# Mutating an antibody Fv against a C-type lectin domain

The target was a C-type lectin domain-containing protein from Scleropages formosus, possibly a single domain of it: MTLMLFLFDSWNPCFKFLHLYLPADLCGPCPWGWQRLNSKCYYISKHGKLHWDDSKQYCSKHRAHLVIINSEEEKNFINKHIASDYWIGLYREAWMRAWTWVDNTPLGENRFWQKGQPGNLYYYSKECVISNAAGWKKESCYSHNFWVCETEALIF

The starting antibody Fv was: VH: EVQLVESGGGLVQPDGSLRLSCAVSGYSFSDKYEMNWIRQTPGKGLEWVASVNALGHTFYNPSVKGRITISRDGSKNTFYLQMNSLRAEDTAVYYCAKGGYLRGGVLEDVWGQGTLVTVSS VL: DIQLTQSPSSLSASVGDRVTITCRASKSLDDDDEYTFNWYQQKPGRAPKLLIYATSNLQSGVPSRFSGSGSGTDFTLTISSLQPEDFATYYCQQLNPYYITFGQGTKVEIK

Folding the sequences together gives this model.
Amino acid sequence: MTLMLFLFDSWNPCFKFLHLYLPADLCGPCPWGWQRLNSKCYYISKHGKLHWDDSKQYCSKHRAHLVIINSEEEKNFINKHIASDYWIGLYREAWMRAWTWVDNTPLGENRFWQKGQPGNLYYYSKECVISNAAGWKKESCYSHNFWVCETEALIF
Amino acid sequence: EVQLVESGGGLVQPDGSLRLSCAVSGYSFSDKYEMNWIRQTPGKGLEWVASVNALGHTFYNPSVKGRITISRDGSKNTFYLQMNSLRAEDTAVYYCAKGGYLRGGVLEDVWGQGTLVTVSS
Amino acid sequence: DIQLTQSPSSLSASVGDRVTITCRASKSLDDDDEYTFNWYQQKPGRAPKLLIYATSNLQSGVPSRFSGSGSGTDFTLTISSLQPEDFATYYCQQLNPYYITFGQGTKVEIK
């Protein structure tokens, strides 16, 4: 997958003549197998489950991060592609009130909690967040779930 | 035992500035708690001003937005409230209050004794 | 943006009376369980002191004559048998991850 992209890192071959010689999925604005919405690319896991920290690390290894949901449009797009619970990039550190995105910003006005969520907070330990069609639900960070990564699309 | 001591209050002219300090002593895990500034006037009672959490996120009452900044000394147990463009309505006793956590809830478990800020004309 | 309104703003009572103070939130706190509701006592010249946390739990060292209850928009602090040391101003508080709101206070005075 990345071998051909490695050979052309200093160039973007998809903008020059080389797009005629590369598969279309190697030349798109998103990595192969990722879904595009506007300027963003999403990896939606379907074949394994990970703890939250392992899911975060997976996204980082692919030059992405666990998804940060900023709009209802984004939430609805992701939910069209996965019916199961999935980790998002929202967590709350032990001994903190505020929920925090993986980019170290606090949770803002765009909140899509399920009815009755997040519920009573367990301040003694870190808590993580899954999403599904009903919205967001807090979860033990050690549970195994699918996950969604997000990165910027290559748009010129 | 955790103790909070406010300082830096005093008399200031309208449009002036002051920096309040909150010194924390006792338990050494200062990075694990939130700090709040709360002020009190005879007419309005208790009013929340600003908060800072262990990750450095800051939150402000809309009534003070743009004029007041809360911060924390990253290497020390000291919290600051920088107050600019002061107005008569900012005259109050200013408390710092430490966020606490008990099973089932969040609360302000330790308060300082307060420091008086007077904005005179 | 939750506002808290206490009733009454002041009251006069005798030692031994049952006292009830109410606090009404401008929005139901049941809709979003991020919120916590507390009660504080303040005597003149002193910082506020926590009495009740998370609606109904007594803080350590608070006499059992104090109790709290409520849900939704309506919360109550009750003193079952008023004592001389209970003459003070009482504040309700809500807090969530992003902001803190206090009621305007209820002054409890000797009759």

The site lay in target loops between Trp95 and Tyr124, which mix aromatic, aliphatic and basic side chains. Target residues carry no prefix, while H: and L: mark the binder's heavy and light chains, each numbered sequentially. All structures and outcomes were computed rather than measured, by comparing predicted interfaces. Each trial was built on the template, the best design so far.

## Trial 1

H:Leu55Tyr + H:Phe59Arg + H:Leu102Ile + H:Gly105Tyr altered CDR-H2 and CDR-H3. The starting design had no reliable placement on the target, so the old residues had no assignable contacts. The variant ranked worse and was dropped. It too lacked a dependable pose, and no single mutation could be blamed.

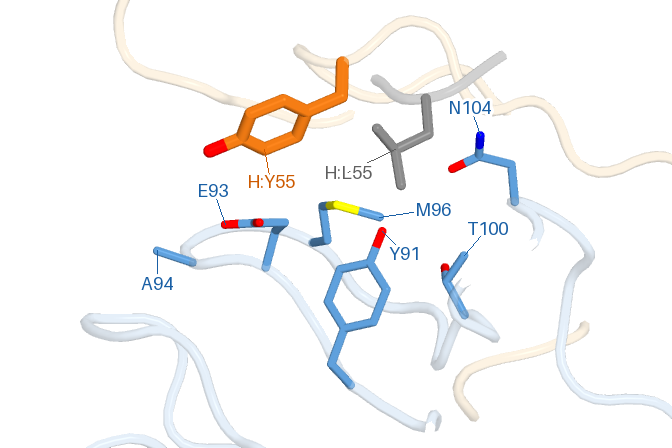
H:Leu55Tyr near target Glu93, Met96 and Thr100, with the old side chain gray, the new one orange and target residues blue. In every panel, a dashed line is a polar contact in that particular model; the text follows the consensus of the predictions, so the two can differ.

## Trial 2

H:Leu55Asn + H:Leu102Ile + L:Asp32Pro + L:Asp33Asn changed both leucines and removed acidic groups from CDR-L1, all at positions without known partners. Computed binding went down, and the starting design remained the template. The placement was still uncertain, leaving the loss unexplained.

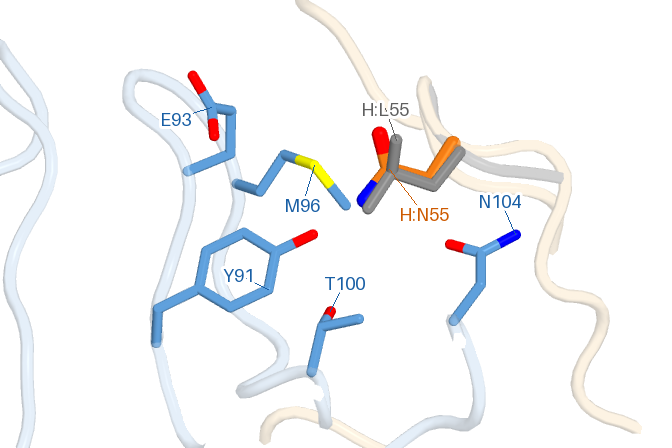
H:Leu55Asn near target Glu93, Met96 and Asn104.

## Trial 3

H:Ser51Arg replaced a small CDR-H2 residue, with no established contact, by a long cation. The result was a predicted loss, so serine stayed. No trustworthy pose emerged, although crowding or charge repulsion could have contributed.

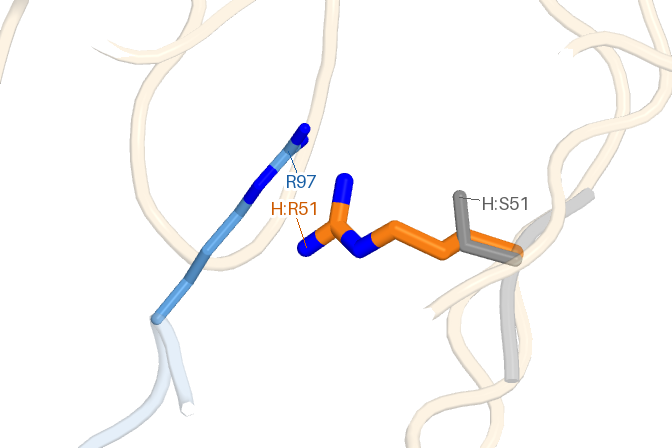
H:Ser51Arg beside target Arg97.

## Trial 4

H:Leu102Arg introduced a positive charge into CDR-H3, where the leucine had no identifiable partner. This design ranked better and became the template. The binder now had a defined pose, in which H:Arg102 only grazed Tyr123. So light a contact hardly explained the gain; an indirect effect on the loop was possible.

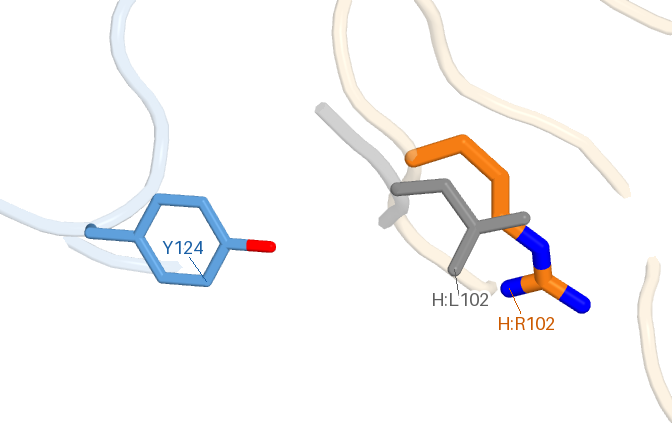
H:Leu102Arg near target Tyr124.

## Trial 5

L:Asp33Gly removed a CDR-L1 side chain that made no consistent contact with the target. The mutation was predicted to boost binding and was carried forward. L:Gly33 brushed Gly119 and Asn120, while the backbone of L:Pro97 gained a hydrogen bond to Arg97. Glycine's small size and flexibility may have let the loop settle closer to the target.

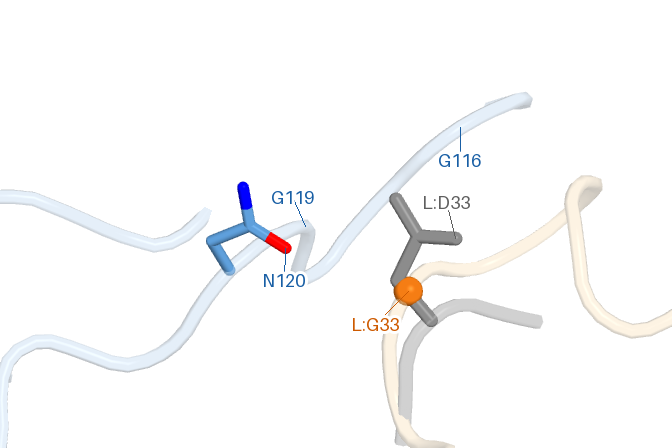
L:Asp33Gly near target Gly116, Gly119 and Asn120.

## Trial 6

L:Tyr99Gln exchanged a CDR-L3 ring at the fringe of Arg97 for an amide. Computed binding was essentially unchanged, and the template was retained. Glutamine made similarly faint contact, and neighboring L:Ile100 now packed against Arg97. The ring apparently contributed little.

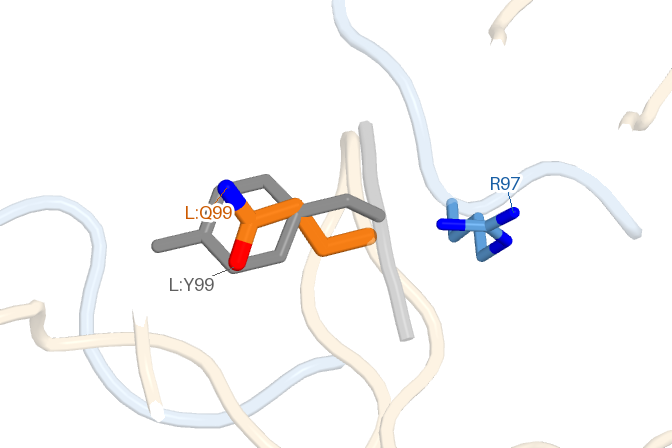
L:Tyr99Gln beside target Arg97.

## Trial 7

L:Tyr98Met replaced a CDR-L3 tyrosine that lay against Leu107 and Arg111 and hydrogen-bonded to the Leu107 backbone. The variant ranked about level with the template and was not adopted. Methionine lost the hydrogen bond but packed against Gly108 and Arg111, suggesting that a flexible nonpolar chain could stand in for the ring.

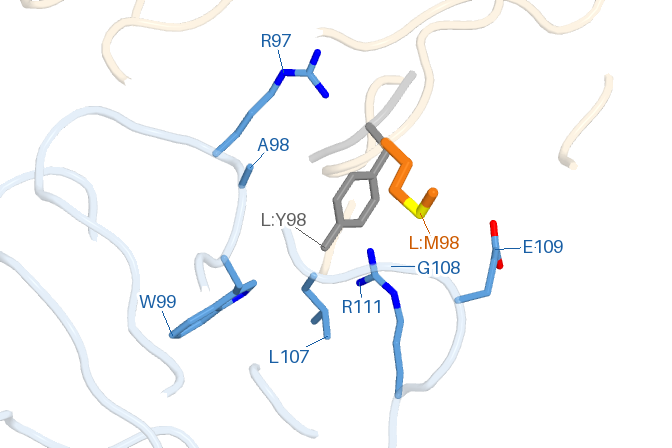
L:Tyr98Met among target Leu107, Gly108 and Arg111.

## Trial 8

H:Asn53Arg lengthened and charged a CDR-H2 residue that rested against Met96. A large predicted loss followed, and asparagine was kept. The binder no longer had a reliable pose. Arginine may have been too bulky for the space beside Met96, or repelled by nearby Arg97.

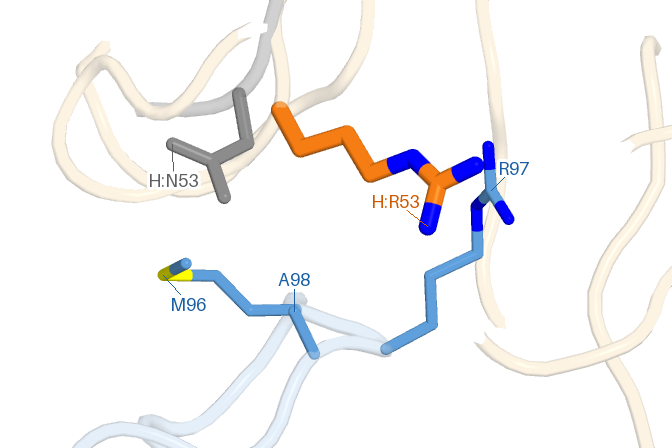
H:Asn53Arg laid onto the template's pose, near target Met96, Arg97 and Ala98.

## Trial 9

L:Glu34Met changed a CDR-L1 glutamate that formed a salt bridge with Arg111, hydrogen-bonded to Trp113 and packed against Pro118. Predicted binding held steady, so the template stood. Methionine kept only the Pro118 packing. The polar bonds probably offered little net benefit, as often happens when a charged group must shed water to form them.

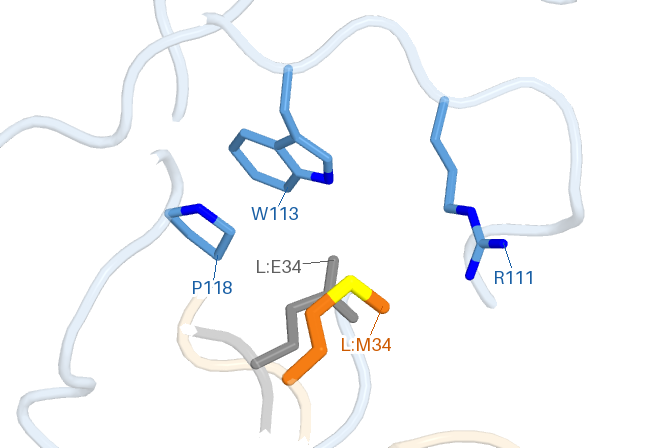
L:Glu34Met among target Arg111, Trp113 and Pro118.

## Trial 10

H:Val106Trp + L:Asp32Gln + L:Tyr98Glu + L:Tyr99Glu altered three loops. H:Val106 had packed against Arg97 and Tyr123, and L:Asp32 had shared a main-chain hydrogen bond with Gly119. L:Tyr98 had engaged Leu107 and Arg111, while L:Tyr99 had skimmed Arg97.

Computed binding fell sharply, and the set was discarded. No dependable pose remained. Tryptophan's bulk or the adjacent new negative charges might have been responsible, but their effects could not be separated.

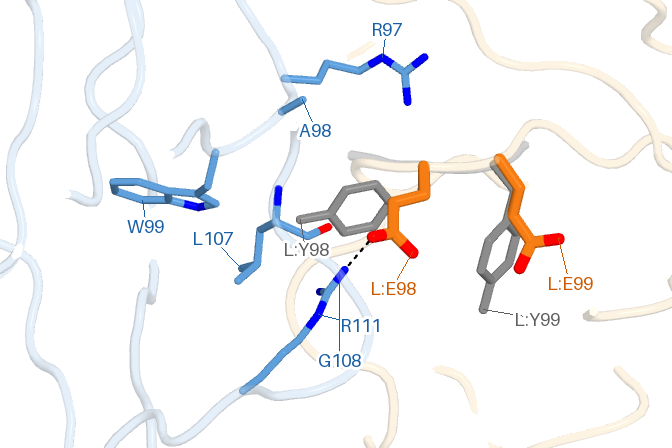
L:Tyr98Glu + L:Tyr99Glu near target Arg97, Trp99, Leu107 and Arg111.

## Trial 11

H:Glu34Asp shortened a CDR-H1 side chain that both packed against Arg97 and formed a salt bridge with it. Although the charge was preserved, the design ranked far worse and was rejected. Its placement became uncertain. Aspartate, shorter by a methylene group, probably could not reach Arg97 with suitable geometry.

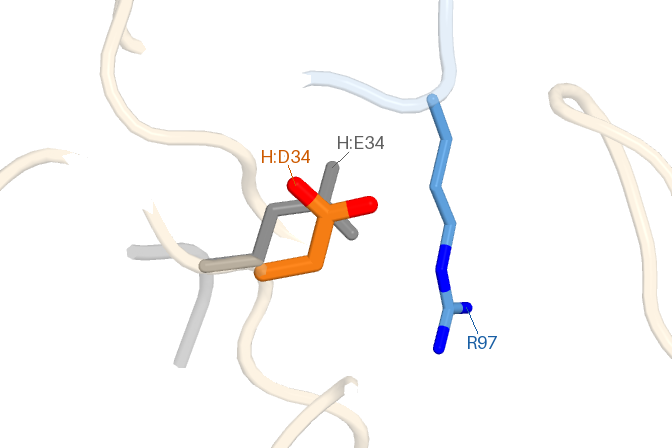
H:Glu34Asp beside target Arg97.

## Trial 12

H:Phe29Ser + L:Asp32Pro + L:Glu34Asp + L:Leu95Met changed CDR-H1, CDR-L1 and CDR-L3. H:Phe29 had no lasting target contact, and L:Asp32 bonded to Gly119 through its backbone. L:Glu34 engaged Arg111, Trp113 and Pro118, while L:Leu95 only just reached Arg97.

The combination gave a large predicted gain and became the template. H:Ser29 likewise made no steady contact, and L:Pro32 preserved the Gly119 bond. L:Asp34 gave up the bonds to Arg111 and Trp113 but packed against Pro118 and Leu121, and L:Met95 packed against Arg97.

Elsewhere, H:Ser51 gained a hydrogen bond to Arg97, H:Phe59 settled against Ala98, and L:Asp31 bonded to the Gly116 backbone. The bonds from L:Pro97 to Arg97 and from L:Tyr98 to Leu107 disappeared. These scattered changes suggested a better overall fit, for which no single mutation could take credit. L:Asp32Pro had, after all, also been part of the unsuccessful set in trial 2.

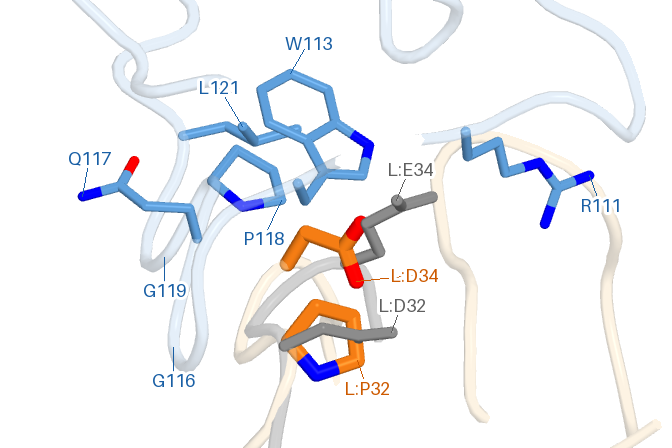
L:Glu34Asp + L:Asp32Pro near target Arg111, Trp113, Pro118, Gly119 and Leu121.

## Trial 13

L:Pro32Val replaced the CDR-L1 proline whose backbone bonded to Gly119. The mutation was predicted to diminish binding greatly, so proline stayed. Valine made no stable contact, and the flanking bonds from L:Asp31 to Gly116 and L:Gly33 to Asn120 were lost, although H:Val106 gained packing against Arg97. Since aspartate had also supported the Gly119 bond, proline was not uniquely able to make it. Branched valine may have favored a loop shape that pulled away from the target.

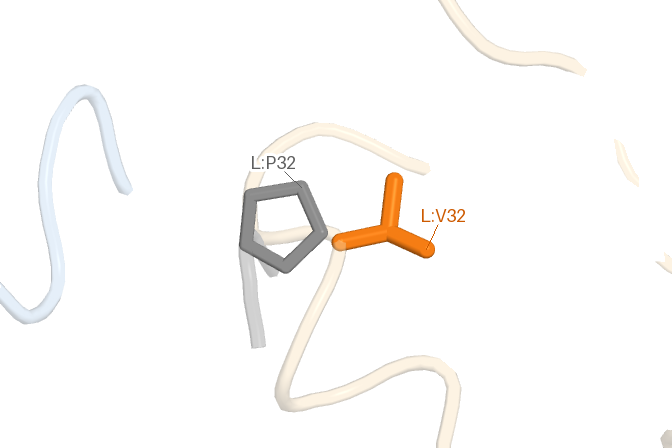
L:Pro32Val with the old binder laid onto the new pose and no target residue close enough to be drawn.

## Trial 14

L:Tyr99Glu placed an acid where the tyrosine made glancing contact with Arg97. There was no appreciable predicted change, and tyrosine was retained. Glutamate remained at the edge of Arg97 without forming a salt bridge. Together with the earlier glutamine, this suggested a tolerant position where complementary charge alone earned nothing.

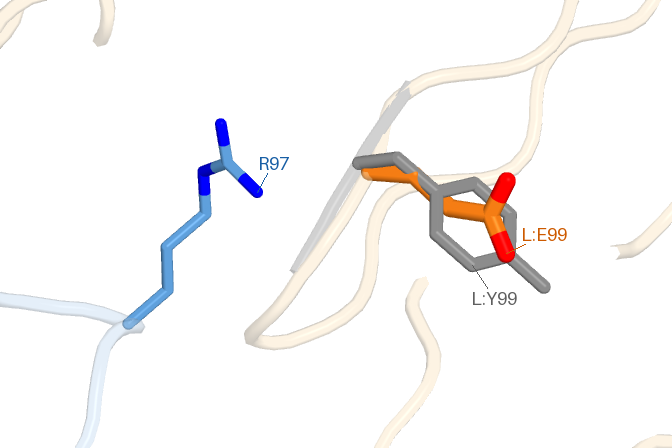
L:Tyr99Glu beside target Arg97.

## Trial 15

H:Leu55Ala + H:Tyr101His + H:Gly105Pro + L:Asn96Phe altered CDR-H2, CDR-H3 and CDR-L3. H:Leu55 had packed against Met96, and H:Tyr101 had lain against Trp95 and bonded to its backbone. H:Gly105 had brushed Tyr123, and the L:Asn96 backbone had bonded to Arg97.

The variant ranked far worse and was set aside. It could not be placed with confidence. Reduced packing around Trp95 and Met96, or distorted loops, were plausible causes, but none was isolated.

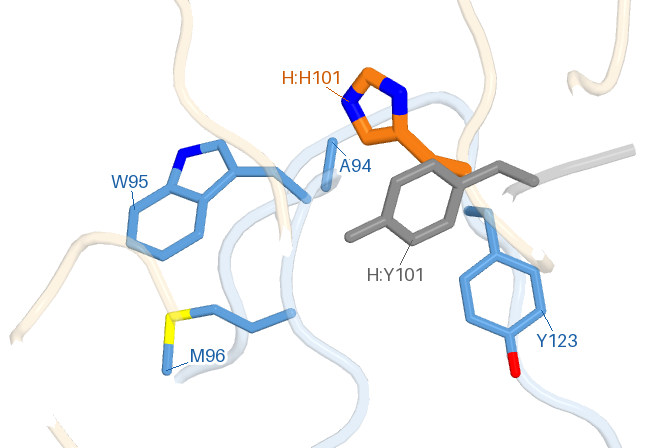
H:Tyr101His near target Trp95, Met96 and Tyr123.

## Trial 16

H:Glu34Tyr substituted an aromatic ring for the glutamate that packed and paired with Arg97. Computed binding dropped steeply, and the template was unchanged. A reliable pose was again lost. Tyrosine can stack with arginine, but the results with both tyrosine and aspartate implied that this position needed glutamate's charge and reach together.

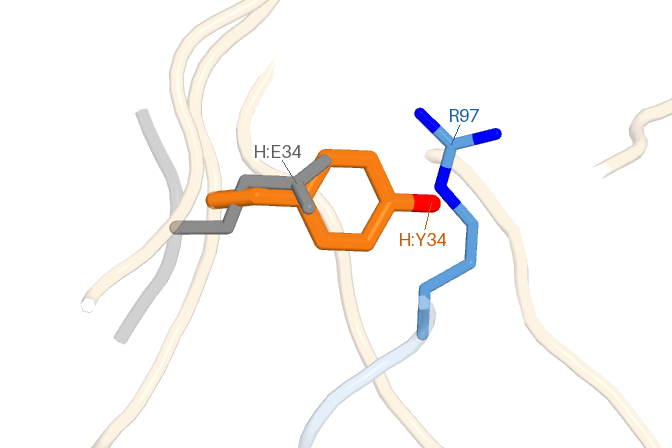
H:Glu34Tyr beside target Arg97.

## The resulting design

The best design came from trial 12 and carried H:Phe29Ser + H:Leu102Arg + L:Asp32Pro + L:Asp33Gly + L:Glu34Asp + L:Leu95Met. It ranked far better than the start and had a confidently predicted interface.

Its sequences were: VH: EVQLVESGGGLVQPDGSLRLSCAVSGYSSSDKYEMNWIRQTPGKGLEWVASVNALGHTFYNPSVKGRITISRDGSKNTFYLQMNSLRAEDTAVYYCAKGGYRRGGVLEDVWGQGTLVTVSS VL: DIQLTQSPSSLSASVGDRVTITCRASKSLDDPGDYTFNWYQQKPGRAPKLLIYATSNLQSGVPSRFSGSGSGTDFTLTISSLQPEDFATYYCQQMNPYYITFGQGTKVEIK

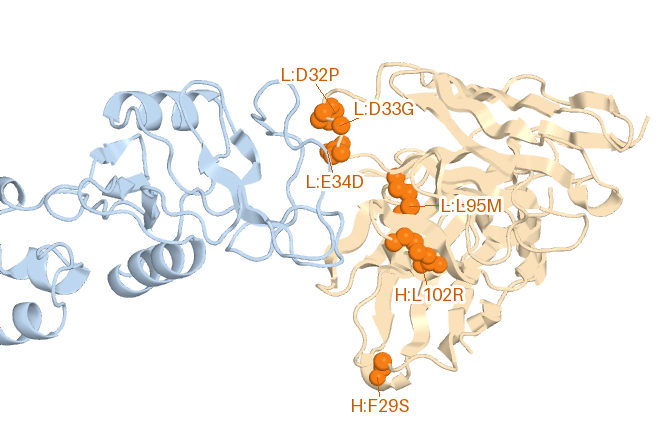
The whole final complex, with the target pale blue, the binder pale orange and side chains differing from the start as orange spheres.

## What the predictions favored

The predictions favored surrounding Arg97 with both chains. H:Glu34 supplied a salt bridge, H:Ser51 and the L:Asn96 backbone supplied hydrogen bonds, and L:Met95 and L:Ile100 provided packing. Small polar residues suited H:Ser51 and H:Asn53, the latter resting against Met96.

Nonpolar and aromatic side chains covered the surrounding surface, though most were never tested singly. H:Tyr101 met Trp95, H:Leu55 met Met96, H:His57 and H:Phe59 met Pro106, H:Val106 met Tyr123, and L:Pro97 met Trp99. L:Tyr98 lay against Leu107 and Arg111, where methionine had also served.

Along Gly116 to Asn120, the models favored a CDR-L1 shaped for hydrogen bonding to the target backbone, with L:Asp31, L:Pro32 and L:Gly33. H:Arg102 also helped, for reasons its contacts did not reveal. L:Tyr99 tolerated polar replacements, and L:Glu34 could give up its salt bridge.

The clearest changes to avoid were shortening H:Glu34 or making it aromatic, putting arginine at H:Ser51 or H:Asn53, and replacing L:Pro32 with valine.